# Reshaping a nanobody interface on a bacterial DUF6908 protein

The target is a bacterial DUF6908 domain-containing protein, possibly just one domain of it: MIEEGIYARIDNNPNYMPVVVEKVGNLPGYGEIISIAHYGKQNGDPMADPDMEFVIVGGDYYPISYRNDYLCQQQDVFTLDHEGKPEKINKILQEHLTRFANHWMKNIADQQNLN

The starting binder is a 124-residue nanobody (VHH): QVQLQESGGGLVQAGGSLRLSCAASGRTSSIIIMGWFRQAPGKEREFVATVLWILGTTVYADFVKGRFTLSRDNAKNMVYLQMNSLKPEDTAVYYCGAANSITGGNVLSAIDYWGQGTQVTVSS

The predicted pose of the binder on its target:
Amino acid sequence: MIEEGIYARIDNNPNYMPVVVEKVGNLPGYGEIISIAHYGKQNGDPMADPDMEFVIVGGDYYPISYRNDYLCQQQDVFTLDHEGKPEKINKILQEHLTRFANHWMKNIADQQNLN
Amino acid sequence: QVQLQESGGGLVQAGGSLRLSCAASGRTSSIIIMGWFRQAPGKEREFVATVLWILGTTVYADFVKGRFTLSRDNAKNMVYLQMNSLKPEDTAVYYCGAANSITGGNVLSAIDYWGQGTQVTVSS
């Protein structure tokens, strides 16, 4: 049942937040959604810094959202209809998040000694 | 520049098993996605299984149906594909592929480096 929750938790360096990878749902017309996140805490509550969601399509990772709870930021690539299906796409944001995600994953490797 | 070398292909009877190996060398610290793809004669190359390299998340094509398992050895820069319950329709050249980035699109178009391929033949 781990497939319905956490795929991975990476916590190799006490100087940095753990990285958590979770299955978080499915996007109609696309596929499985995962999140990759650093979580901090504020008064015992988990705080995303950040949490990015990706849809997995044909073995590729397509960023669909960014959330940072410390900065009160939420960015969504898709506008969804009433059935939860993608209706509109912000392609400029998607490209920006893809560049961010690539840099972020390399930073995770350095921070967590995975190089 | 990354070089990929597959091994482990061969001839096997239906219902049998094979284990493919892919060794990565060169500038491997830049790899984000690594995995297996296949191409049967007269068909387009198709995704089989990939791993998001540093995080270990694996994704499988629907036709795999739990028969194949992708695993990795980060220390050796190796990816393995354990193929069980093989069927004649699994006959193909199997390629290892690696990408330095996600593209938010088709994984085949994201692949920066390909191996030479290893033939898998499943007889009925």

Numbering runs sequentially along each chain, rather than by an antibody scheme. The site combines strands, helices and a loop at target G58 and G59. The binder's CDR2 lies against hydrophobic target residues including I10, V21, I36 and M105. CDR3 hydrogen-bonds to target D60 and N102, and all three CDRs touch target Y61.

The structures here are models, so read every effect on binding as a prediction. Each variant is made from, and compared with, the best design so far, called the parent. Replacements always refer to the binder.

## The surface around target Y61

L52T, in CDR2, is predicted to be very harmful. The parent's leucine rests against target Y61 and M105, while the variant has no reliable modeled pose. Threonine is shorter and more polar, so it probably cannot fill the space between these hydrophobic side chains.

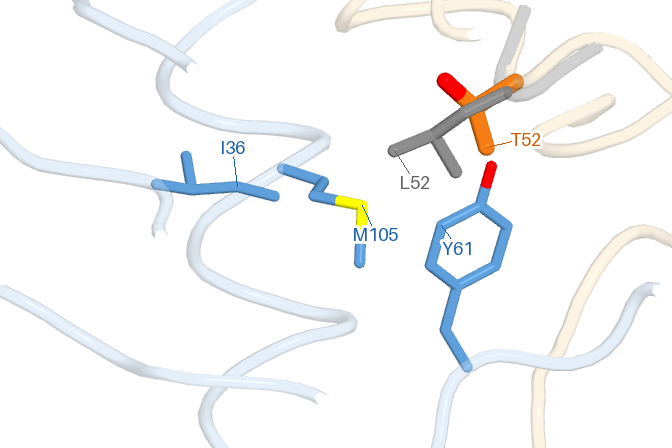
L52T laid onto the parent's pose near target I36, Y61 and M105, with the old side chain gray, the new one orange and target residues blue. Each close-up shows one of several predicted models, with close polar atoms joined by dashes; the text follows the consensus of the predictions, so the two can differ.

With G104F in CDR3, the nanobody is predicted to bind worse. The glycine only grazes the target, around D60 to P63, Q94 and T98, and the variant cannot be placed with confidence. A ring may crowd this spot, or the loop may need glycine's backbone flexibility.

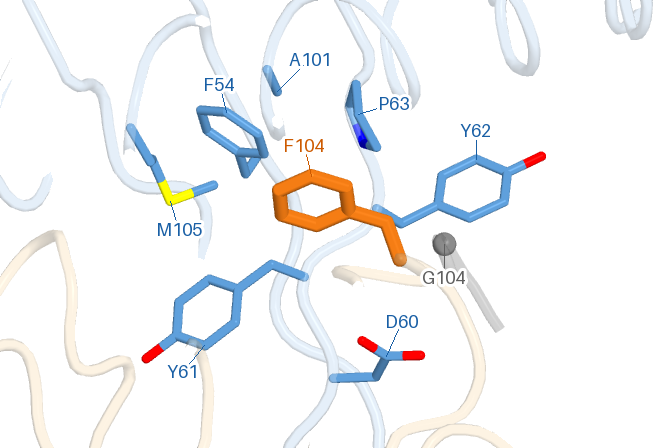
G104F laid onto the parent's pose, near target D60, Y61, Y62 and P63.

I33V/G104T is also predicted to be harmful. In the parent, I33 of CDR1 leans on target Y61, but the variant yields no dependable pose. Shortening I33 could weaken that contact, and a branched side chain at 104 could strain the loop. The pair does not separate these possibilities.

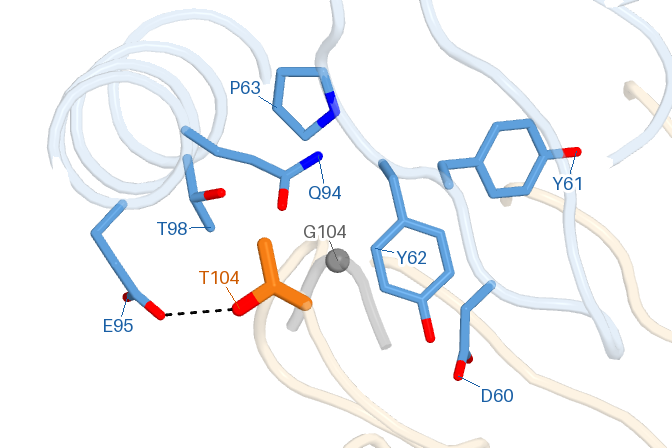
G104T beside target D60, Y62, Q94 and T98.

I33R/V107D is predicted to be harmless, though no improvement. R33 trades packing on target Y61 for a salt bridge with D60, while D107 gives up valine's contact with target G59 and D60. New hydrogen bonds form elsewhere, but binder T103 loses its bond to D60. Gains and losses seem to cancel, and the parent stays.

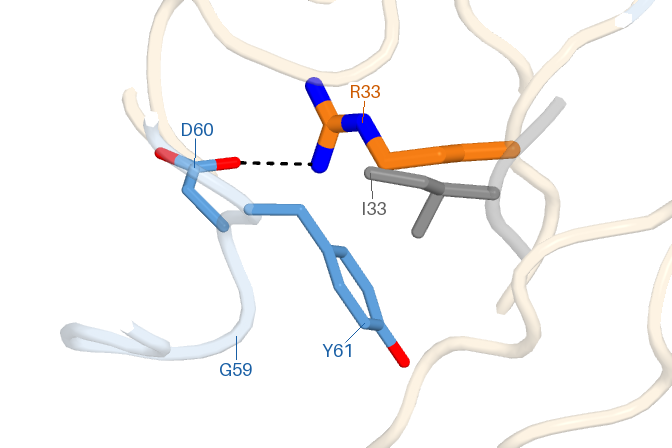
I33R near target G59, D60 and Y61.

T57V, in CDR2, is predicted to be helpful. Threonine touches target Y7, and valine keeps that contact while adding Y61. Swapping a hydroxyl for a methyl preserves the shape and probably suits these aromatic neighbors better. This variant becomes the parent.

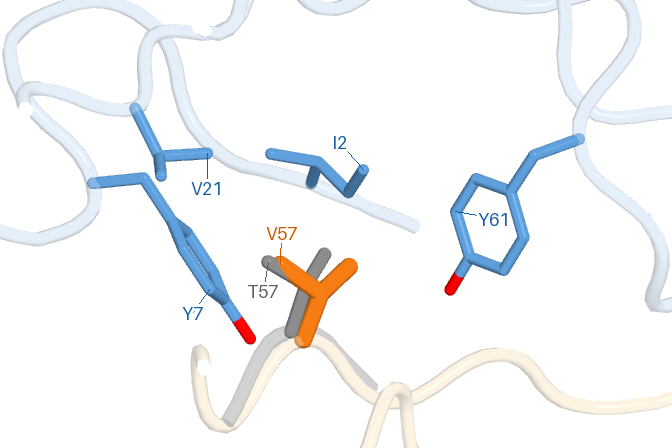
T57V among target I2, Y7, V21 and Y61.

## CDR3 between target D60 and the neighboring helix

I102T/T103G is predicted to bind far worse. In the parent, I102 nestles against target F54, Y61, P63 and T98, and T103 hydrogen-bonds to D60 through both backbone and side chain. No trustworthy pose emerges for the variant. Removing hydrophobic bulk and a polar contact together plausibly unseats the loop.

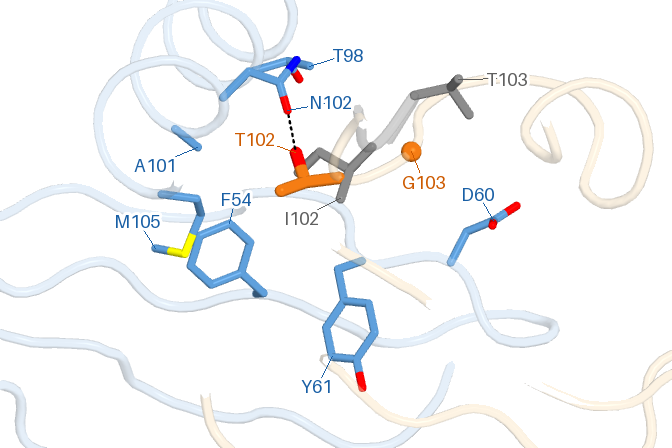
I102T/T103G near target F54, D60, Y61 and T98.

The prediction for I32T/T103Q is worse binding. Position 32 in CDR1 barely reaches the target with either residue. Q103 keeps the backbone bond to target D60 but lacks threonine's side-chain bond. That loss may matter, although I32T could also contribute.

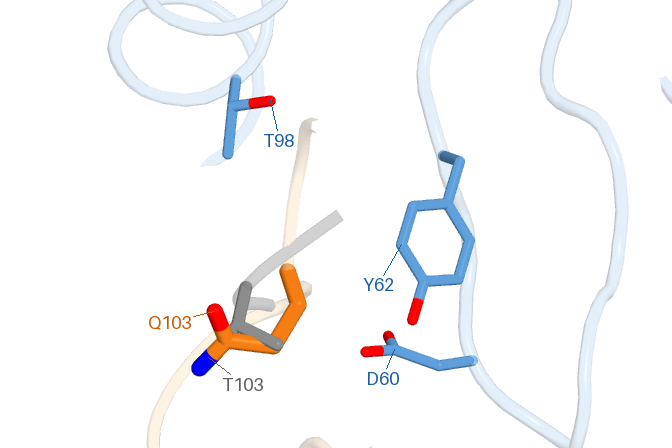
T103Q beside target D60, Y62 and T98.

I102W/G104L is predicted to be harmful. W102 still meets target F54 and Y61, exchanging P63 and T98 for A101 and M105. L104 reaches target Y62, Q94 and E95. However, binder residues 103 to 105 lose their hydrogen bonds to D60. The added bulk appears to displace the loop, at a cost the new packing does not repay.

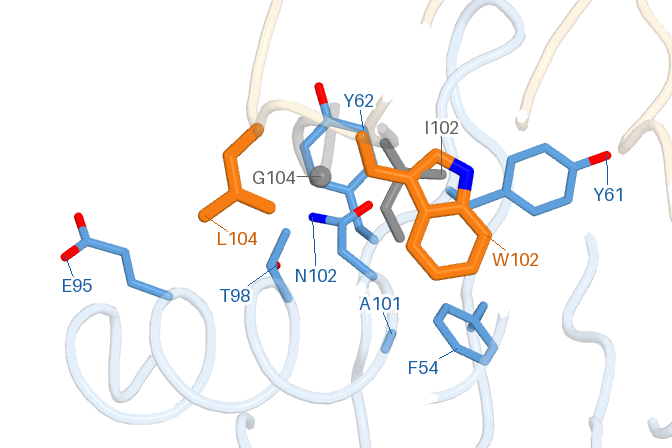
I102W/G104L among target F54, Y61, Y62, E95 and A101.

T103R/N106K is predicted to bind worse than the parent. R103 retains only the backbone bond to target D60. K106 exchanges asparagine's backbone bond to D60 for a salt bridge with target E95, but also approaches the positively charged target R99. Repulsion may offset the attraction, and CDR2 loses some packing as well.

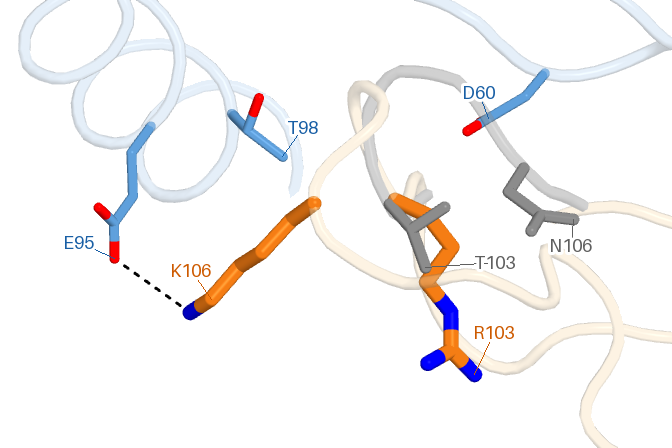
T103R/N106K near target D60, E95 and T98.

For V107S/L108E, the prediction is better binding. S107 gives up valine's packing on target G59 and D60 and merely brushes Y62, while position 108 has no lasting target contact before or after. Elsewhere, binder S101 gains a hydrogen bond to target N102, and CDR2 gains some contacts and loses others. The direct contacts do not explain the improvement, though polar residues may suit an exposed stretch of loop. Both replacements enter the parent.

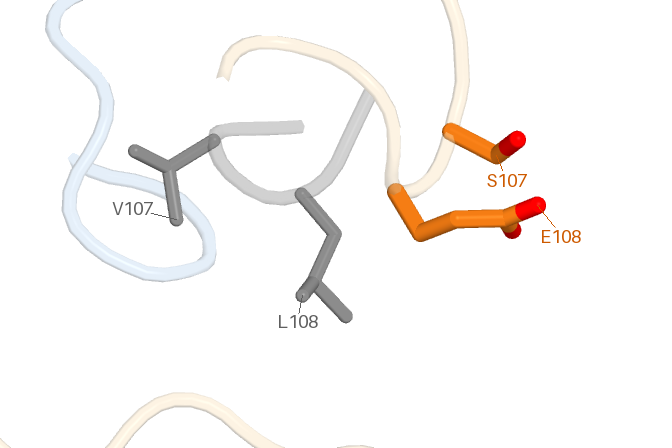
V107S/L108E, with the old binder laid onto the new pose and no target residue close enough to be drawn.

## CDR2 and the flanks of CDR3

V57I/G105N is predicted to be harmful. In this parent, V57 touches target Y7, V21 and Y61, and its backbone bonds to Y61. I57 keeps V21 and reaches target I2 but loses both tyrosines. Position 105 hardly touches target Y62 either way. The shifted CDR2 packing could be responsible, as could the loss of a flexible glycine.

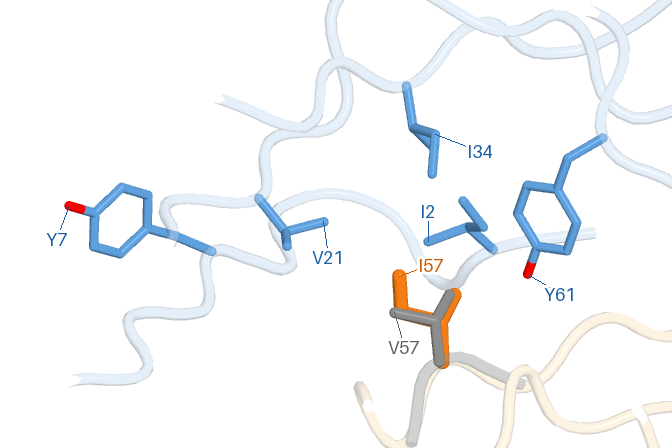
V57I among target I2, Y7, V21 and Y61.

S101W, in CDR3, is predicted to bind much worse. Serine hydrogen-bonds to target N102, whereas the tryptophan variant has no convincing pose. A large ring probably does not fit so close to the helix.

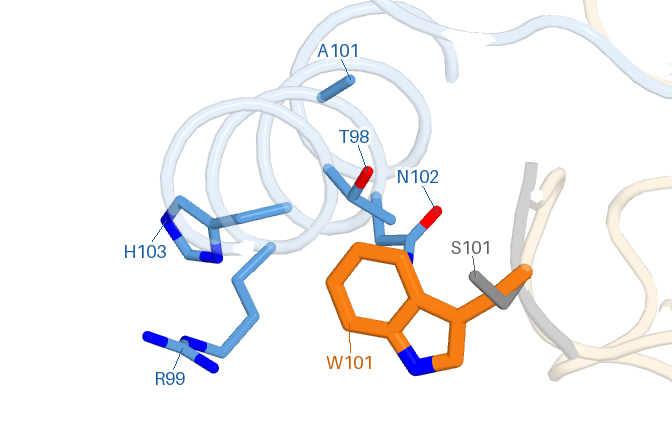
S101W laid onto the parent's pose, near target T98, R99, N102 and H103.

Worse binding is also predicted for G105P/A110P. Both positions start with only glancing contacts, and the prolines make firmer ones, P105 with target Q94 and E95 and P110 with D60. Yet the hydrogen bonds from binder S101 to target N102 and from binder V57 to target Y61 disappear. Proline's rigid backbone may hold CDR3 in a less suitable shape.

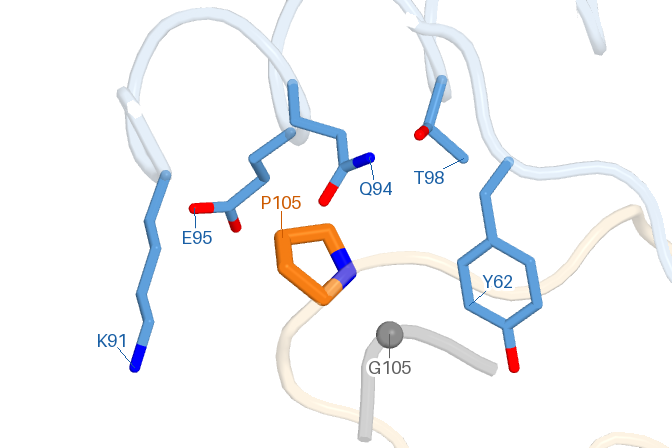
G105P beside target Y62, Q94 and E95.

V57I/A110G is predicted to be harmless, leaving binding about the same. I57 keeps packing on target V21 and Y61, though it loses Y7 and the backbone bond. G110 drops alanine's faint contact with target D60. Isoleucine can therefore be tolerated at 57 in this combination, but neither replacement is kept.

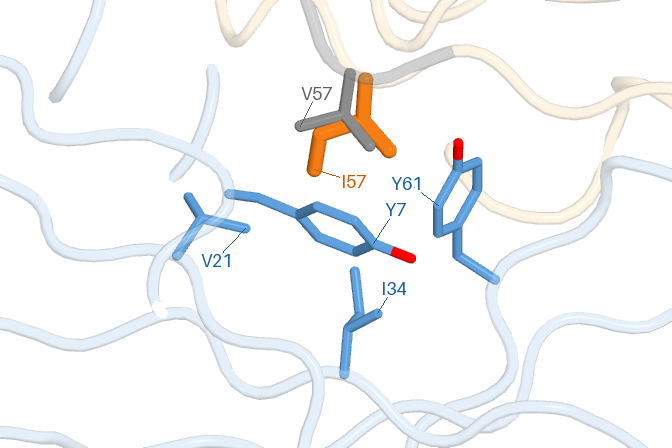
V57I near target Y7, V21, I34 and Y61.

I54F/G105R is likewise predicted to make little difference. Phenylalanine in CDR2 rests on target A109 just as isoleucine does, and R105 only skims target R99 where glycine skimmed Y62. Neither larger side chain finds a substantial new partner, and the parent is unchanged.

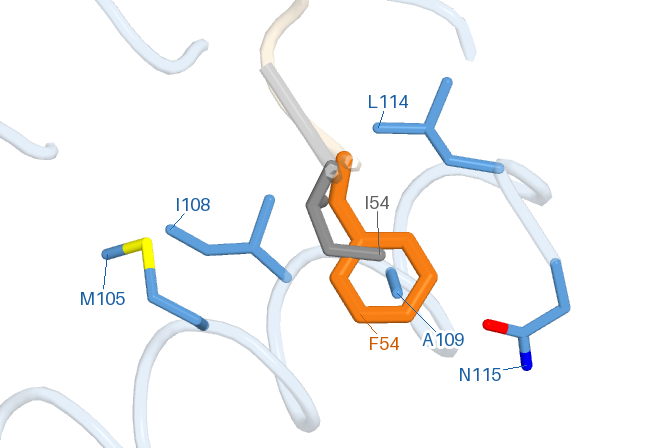
I54F near target M105, I108, A109 and L114.

T103K/N106V is predicted to bind better. In this parent, T103 lies against target Y62 and T98. K103 instead packs on target D60 and bonds to it through the backbone, with no salt bridge modeled. V106 replaces a marginal contact with target Y62 by packing on E95. The loop may sit better between D60 and the helix, despite losing the bond from binder S101 to target N102. The gain belongs to the pair, and both are kept.

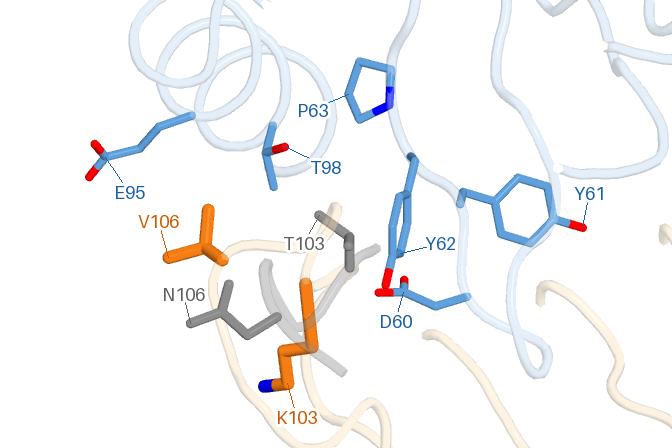
T103K/N106V near target D60, Y62, E95 and T98.

## The whole interface

The best design carries T57V, T103K, N106V, V107S and L108E. It has a confidently modeled interface and is predicted to bind far better than the starting nanobody.

Its sequence is: QVQLQESGGGLVQAGGSLRLSCAASGRTSSIIIMGWFRQAPGKEREFVATVLWILGVTVYADFVKGRFTLSRDNAKNMVYLQMNSLKPEDTAVYYCGAANSIKGGVSESAIDYWGQGTQVTVSS

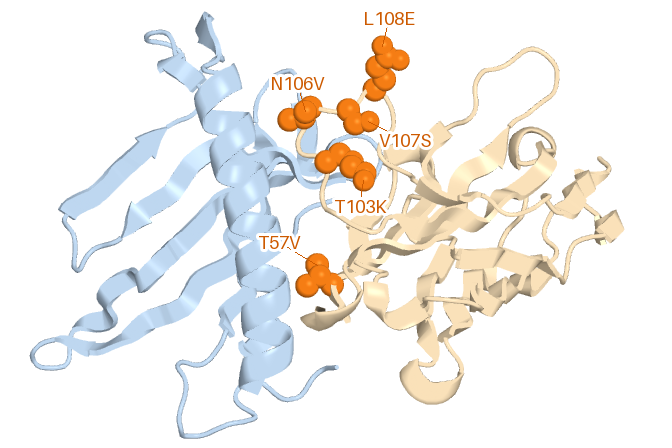
The final complex, with the target pale blue, the binder pale orange and side chains that differ from the start shown as orange spheres.

The predictions favor a hydrophobic CDR2 face. Binder L52 covers target Y61, helped by I33 of CDR1, while I54 and L55 lie against target M105 and nearby nonpolar residues. Valine is preferred to threonine at 57. Binder F47, T50 and V59 complete the contact around target I56, G58 and G59, although they are never varied.

In CDR3, the models favor a small residue at 101, isoleucine at 102 against target Y61, and glycine at 104, with the backbone of 103 and 104 bonded to target D60. Lysine at 103 with valine at 106 is favored as a pair, as are serine and glutamate at 107 and 108.

The predictions argue against a short polar residue at 52, bulk at 101 or 104, trimming 102 and 103 together, and paired prolines at 105 and 110. Neither salt bridge introduced here comes with a predicted gain. Above all, this target appears to want well-fitted nonpolar side chains around Y61 and M105, with a CDR3 backbone that can stay close to D60.